The target is diphthamide biosynthesis protein 3 from Dikarya: MGAYYDEIEIEDMAWDADKGVYHYPCPCGDRFEISRKQLANYEDLATCPSCSLIIRVVYDPLDFEDEEEEEEESVSSSESDDEPFEDAMEKLTLNGSD

The starting binder is a nanobody, numbered sequentially along its chain: DVQLVESGGGLVQPGGSLRLSCAASGFISSITTESWFRQAPGKEREFIGAILVSKGITYYADSEKGRFTISRDNSKNTLYLQMNSLRPEDTAVYYCAAMARDPYYPKEFSYYWGQGTLVTVSS

Co-folded model of the target and the binder:
């Protein structure tokens, strides 16, 4: 991925429990953010909301599979379809009903 | 613990070029990233771009259109901003900044700012 500014280990990011995101400081003065749900969904790019600078978060997706059971149930089969995030949430709910 | 001093600002005609310098001193080994910003009169400070010091990788704000180039001379600990094809809209005070890790709490960062150097683009 040549589109990102830097690669940062997840262990170097700060956890914000109130917002449910990891933070890392951005050169523009704001912070990069990435949620546990994003990481569990194999999203490894954190974007700064103020300047759109991008970092790649280096992490093991398996570490997040155990933390979010709902995402584990739905993500493995739908991931290859490139479905919208909202549709994935709906499939999670429907599958749980079945 | 990090000090930044900008230089190279001045008056330049539209279409001209100017190179700004930012010399870093103090605990420079803790610097991870250096950046350029500018602030035009009556406007908010604008991010121009940054360089990751260890790898030399540069990034520019989406609004930058390839007229500005960021570089660094690691032997002199000096950050540069090369500005070409200058326009009156580029008139601003230009600031350099550095992000540095705390030597005792390495997950913590501090920002350091220079005093700024004025660039005026006018005929």
């Amino acid at each position: 991925m040549g589109a990102y500014y830097d690669e940062i280990e997840i262990e170097d990011m700060a956890w914000d429990a109130d917002k449910g995101v990891y933070h890392y400081p951005c050169p523009c003065g704001d912070r990069f953010e990435i949620s546990r749900k994003q990481l569990a969904n194999y999203e490894d790019l954190a974007t700064c909301p103020s300047c759109s600078l991008i970092i790649r978060v280096v992490y093991d997706p398996l570490d997040f599979e155990d933390e979010e059971e709902e995402e584990e149930e739905s993500v493995s089969s739908s991931e290859s379809d490139d479905e919208p995030f909202e549709d994935a949430m709906e499939k999670l709910t429907l599958n749980g009903s079945d | 613990d990090v000090q930044l001093v900008e230089s190279g600002g001045g008056l330049v005609q539209p279409g001209g070029s100017l190179r700004l310098s930012c010399a870093a001193s103090g605990f420079i080994s803790s610097i991870t990233t250096e950046s350029w910003f500018r602030q035009a009169p009556g406007k908010e400070r604008e991010f121009i771009g940054a360089i990751l010091v260890s790898k030399g990788i540069t990034y520019y704000a989406d609004s930058e259109k390839g007229r500005f180039t960021i570089s660094r001379d690691n032997s002199k600990n000096t950050l540069y901003l090369q500005m070409n094809s200058l326009r009156p809209e580029d008139t601003a005070v230009y600031y350099c900044a550095a992000m540095a890790r705390d030597p005792y709490y390495p997950k913590e960062f501090s920002y350091y700012w220079g005093q700024g150097t004025l660039v005026t683009v006018s005929s």

All structures and binding effects described here come from computation, and none has been measured.

The first mutant combines F109D and Y111R in the binder's CDR3. The starting design has no reliably modelled position on the target, so neither aromatic residue has contacts to assign. Predicted binding is weaker. The mutant cannot be placed reliably either, leaving the result unexplained, and the starting design remains the template, the best design so far on which new mutations are made.

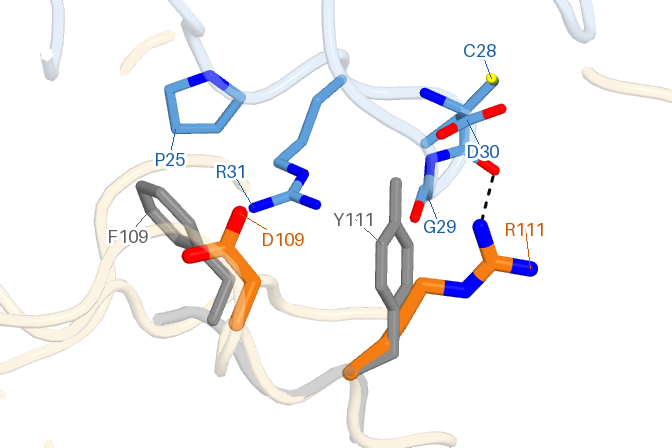
F109D and Y111R near target P25, C28, G29, D30 and R31, with old side chains in gray, new ones in orange and target residues in blue. Only one of the repeated predictions is pictured each time, with dashes for its possible hydrogen bonds; the description keeps to bonds found in a majority of the models.

P106R and Y111W also alter CDR3 residues with no defined partners. The modelled interaction gets stronger, and both mutations enter the template. The binder now adopts a definite position, with R106 forming a salt bridge to target D12 and W111 lying against target P27 and G29. Charge pairing and a broad ring against proline and glycine could each help, though their shares cannot be separated here.

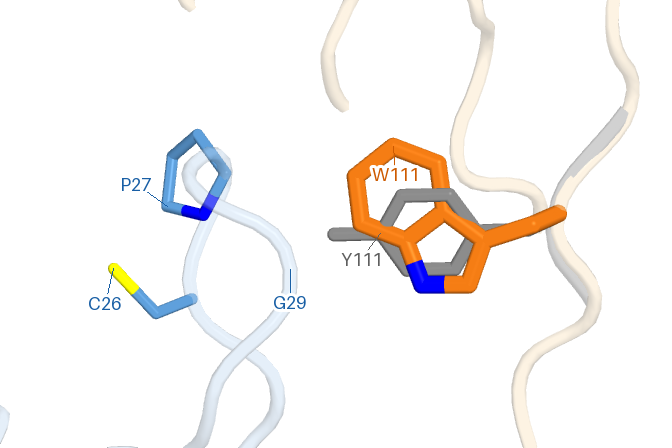
Y111W beside target C26, P27 and G29, with the old binder overlaid on the new pose.

The next mutant pairs L52I, at a CDR2 leucine touching target Y5 and D6, with W111Y, at the tryptophan covering target P27 and G29. The pair is predicted to diminish binding and is dropped. Both new residues keep those partners, and the binder shifts. Y111 adds hydrogen bonds to the backbone of target C26 and G29, while binder M99 reaches target P27. Added contacts need not mean a better fit, and either change of shape could be responsible.

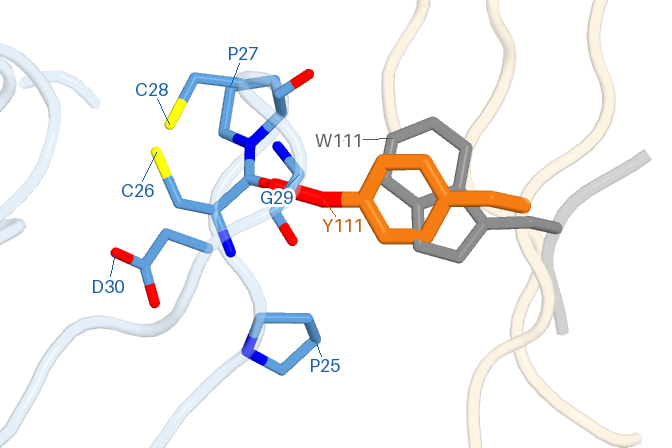
W111Y beside the target stretch from P25 to D30.

M99I and D102N change two CDR3 residues: M99 rests on target P25, and D102 has no lasting target contact. Predicted binding is much stronger, and the template takes both. I99 still meets target P25, and N102 still lacks a steady partner, but their neighbors rearrange. Binder R101 trades a hydrogen bond to target Y24 for a salt bridge to D12, binder R106 adds a bridge to target E9, and binder K107 meets target E11. Binder T33 loses its hydrogen bond to target Y5. The branched isoleucine or the removal of a negative charge may help the loop present its basic residues to this acidic patch.

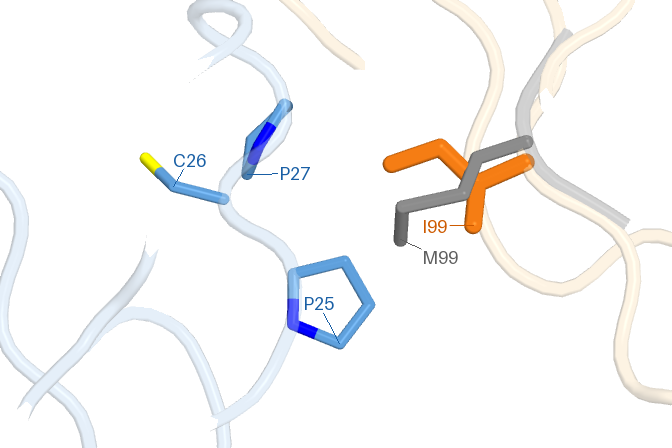
M99I beside target P25, C26 and P27.

R101D reverses the charge of the arginine paired with target D12, while F109M replaces a ring lying against target Y24 and P25. The modelled interaction gets much weaker, so the template stands. D101 finds no steady partner, and M109 retains the ring's neighbors. Binder R106 loses target E9, E11 and D12, although binder K107 gains a salt bridge to target D12. Repulsion from the acidic patch is plausible, but the missing ring may matter too.

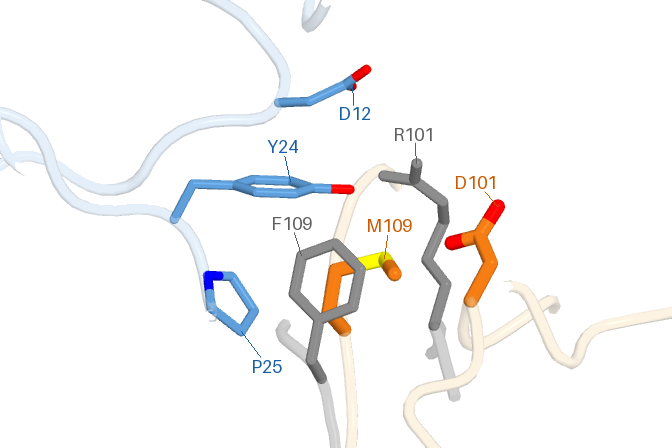
R101D and F109M with target D12, Y24 and P25.

In CDR1, S35 hydrogen-bonds to the backbone of target P27. S35E is tested with R101G, which removes the side chain bridging to target D12. Together they are predicted to diminish binding sharply, and neither is kept. The binder no longer has a dependable placement. Glutamate may crowd a site suited to serine, while glycine gives up a charge and may loosen CDR3.

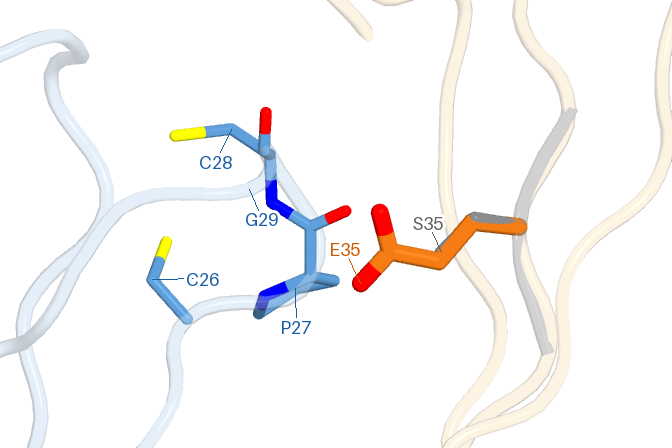
S35E near target C26 to G29, with the mutant overlaid on the template's pose.

Y59F removes the hydroxyl from a CDR2 tyrosine touching target Y5 and L53. Predicted binding is essentially unchanged, and the template keeps tyrosine. F59 stays against target L53 but leaves Y5, suggesting that neither that contact nor the hydroxyl contributes much in this template.

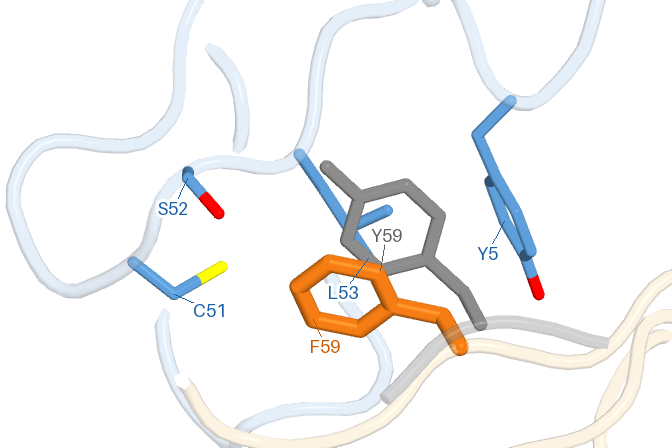
Y59F among target Y5, C51, S52 and L53.

F109G strips away the binder side chain that rests on target Y24 and P25. The modelled interaction becomes far weaker, and F109 stays. Glycine only grazes target D12, Y24 and P25, and the binder moves. Its F37 and W111 pick up target G29 and C26, respectively, but its K107 loses target E11, D12 and M13. The ring probably both fills space and positions the surrounding loop.

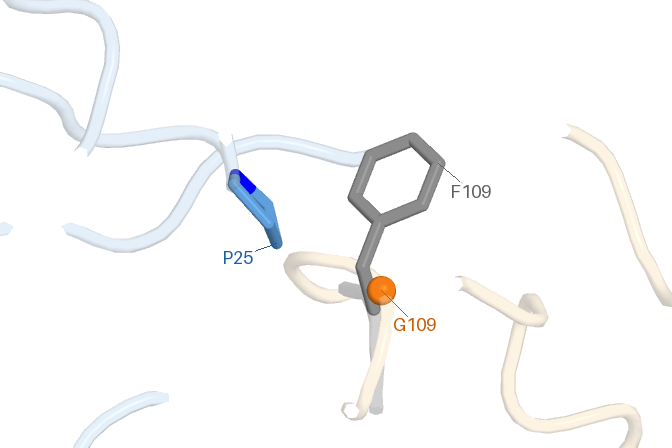
F109G near target P25, with the old binder overlaid on the new pose.

W111Y now comes alone, replacing the binder's indole over target P27 and G29. Predicted binding is weaker, so tryptophan is retained. Y111 touches target P25 and G29 and hydrogen-bonds to the backbone of target C26, but no longer covers P27. The new bond apparently does not repay the loss of the larger ring's packing.

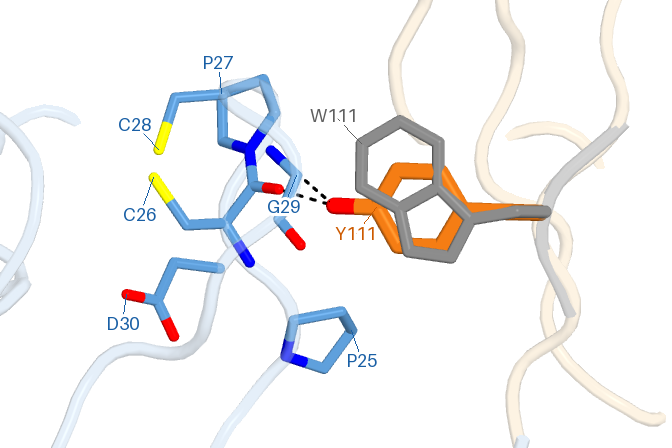
W111Y along target P25 to D30, with the old binder overlaid on the new pose.

F109L puts an aliphatic side chain in place of the binder ring that contacts target Y24 and P25. This is predicted to diminish binding greatly, and the template is unchanged. L109 touches the same residues, yet binder R106 loses its salt bridges to target E9 and D12 and its contact with E11. The same losses accompany the mutant containing F109M, suggesting that phenylalanine's shape supports the loop in a way that hydrophobicity alone does not.

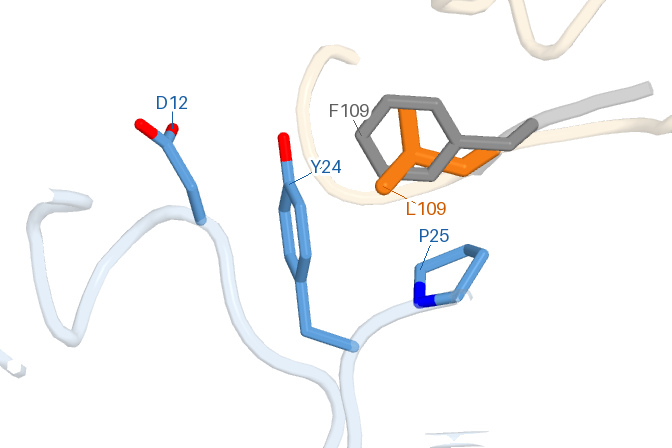
F109L beside target D12, Y24 and P25.

T33E changes a CDR1 threonine lying against target P27, and I99M restores methionine where isoleucine meets target P25. Predicted binding is much weaker, and both are discarded. E33 touches target Y5 and P27 but brings its charge close to target D6. M99 keeps target P25, while binder R101 returns from target D12 to Y24 and binder R106 loses target E9 and E11. This partly undoes the earlier CDR3 rearrangement, hinting that I99 organizes the loop, though repulsion at E33 may also contribute.

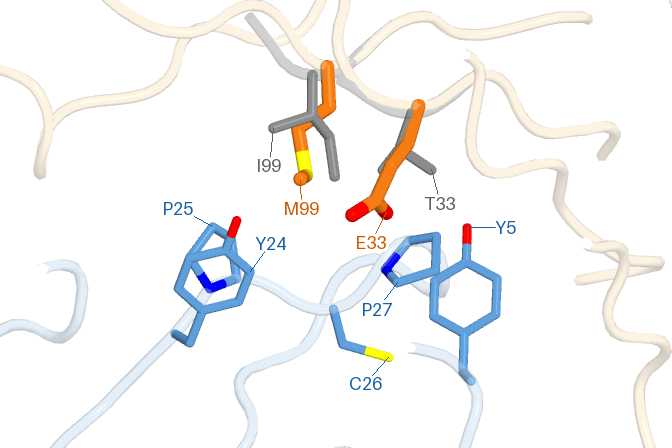
T33E and I99M with target Y5 and Y24 to P27.

R106L replaces the binder arginine that bridges to target E9 and D12 and leans on E11. The modelled interaction gets weaker, and arginine stays. L106 merely brushes target D12, as might be expected of a shorter, uncharged side chain facing carboxylates.

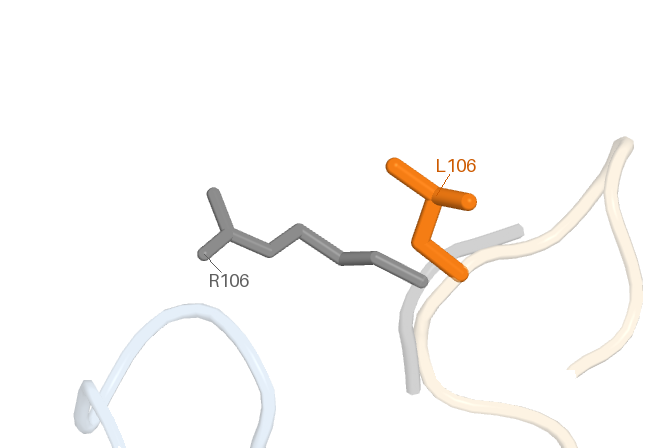
R106L, with the old binder overlaid on the new pose and no target residue near enough to draw.

T33D places aspartate where the binder's threonine touches target P27. The mutation is predicted to boost binding and joins the template. D33 keeps that contact and both touches and hydrogen-bonds to target Y5. Binder I57, Y59 and I99 gain contacts with target Y5, S52 and P27, respectively. Being shorter than glutamate, aspartate may engage the tyrosine without approaching target D6, although T33E is tested only alongside another mutation.

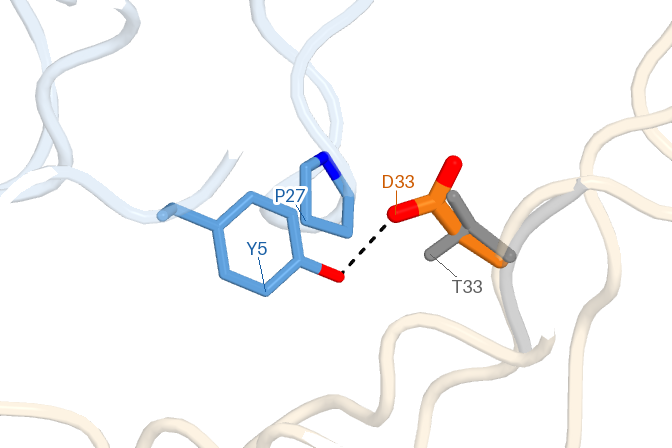
T33D beside target Y5 and P27.

S35T and L52F enlarge two binder residues. S35 bonds to the backbone of target P27, while L52 touches target Y5 and D6 and makes a backbone hydrogen bond to that tyrosine. Predicted binding is far weaker, and neither is adopted. Both replacements preserve those contacts, but binder D33 loses its packing against target Y5, binder Y59 leaves target S52, and binder R106 loses its bridge to target E9. Extra bulk at either site may disturb the fit elsewhere.

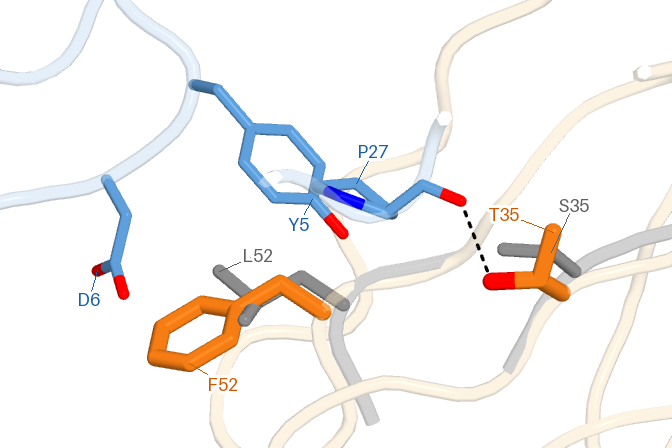
S35T and L52F with target Y5, D6 and P27.

A50W and I57W introduce tryptophans into CDR2, where A50 meets target P27 and I57 meets target Y5. The modelled interaction gets much weaker, leaving the template as it is. No trustworthy placement emerges, so new contacts cannot be assigned. One or both rings may simply be too large for the space.

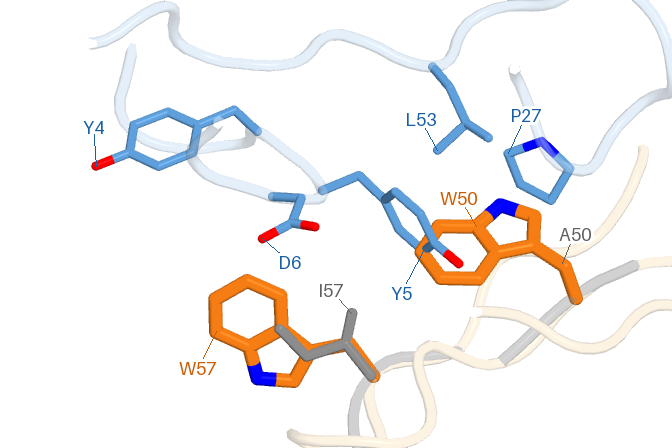
A50W and I57W near target Y4, Y5, D6, P27 and L53, with the mutant overlaid on the template's pose.

R106A shortens the binder arginine engaging target E9, E11 and D12, and W111Q replaces the ring on target P27 and G29. The combination is predicted to diminish binding and is set aside. A106 has no stable partner, and Q111 only skims the ring's former site. The binder shifts, losing the bond from its S35 to target P27 and the contact from its I57 to target Y5. Lost charge pairing and lost packing probably both count.

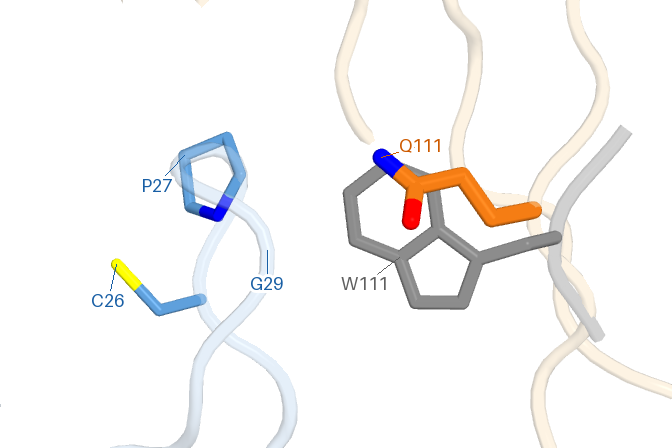
W111Q beside target C26, P27 and G29.

The best design overall carries T33D, M99I, D102N, P106R and Y111W, with a confidently modelled interface and much stronger predicted binding than the start: DVQLVESGGGLVQPGGSLRLSCAASGFISSITDESWFRQAPGKEREFIGAILVSKGITYYADSEKGRFTISRDNSKNTLYLQMNSLRPEDTAVYYCAAIARNPYYRKEFSWYWGQGTLVTVSS

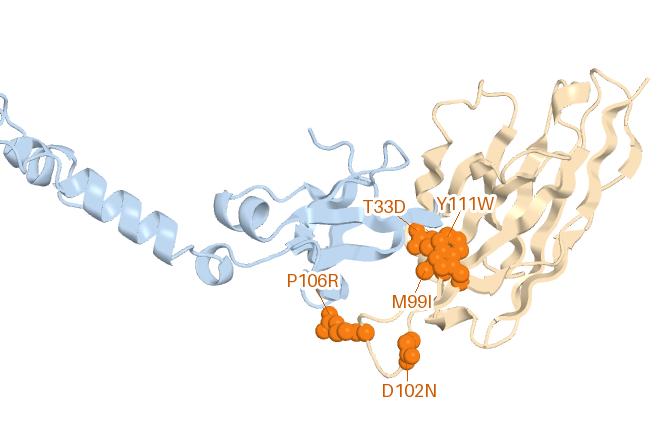
The final complex, with the target in pale blue, the binder in pale orange and the mutated side chains as orange spheres.

The predictions favor a binder that meets the target's acidic patch at E9, E11 and D12 with basic side chains, here R101, R106 and K107. Against the target stretch from Y24 to G29, they favor particular hydrophobic shapes: phenylalanine at binder position 109, tryptophan at 111 and probably isoleucine at 99, with framework F37 and F47 contacting target C28. Around target Y5 and P27, short binder residues appear to fit best, with D33 and S35 supplying hydrogen bonds and A50 packing, while aliphatic L52 and I57 lie against the tyrosine. Binder Y59 and D62 meet target S52, though the Y59 hydroxyl seems dispensable in the template where it is tested.

The predictions argue against shrinking the rings at binder positions 109 and 111 or removing the charge at 106. Less certainly, because the mutations come in pairs, they also argue against replacing binder R101, placing the longer glutamate at 33, and adding bulk at 35, 50, 52 or 57.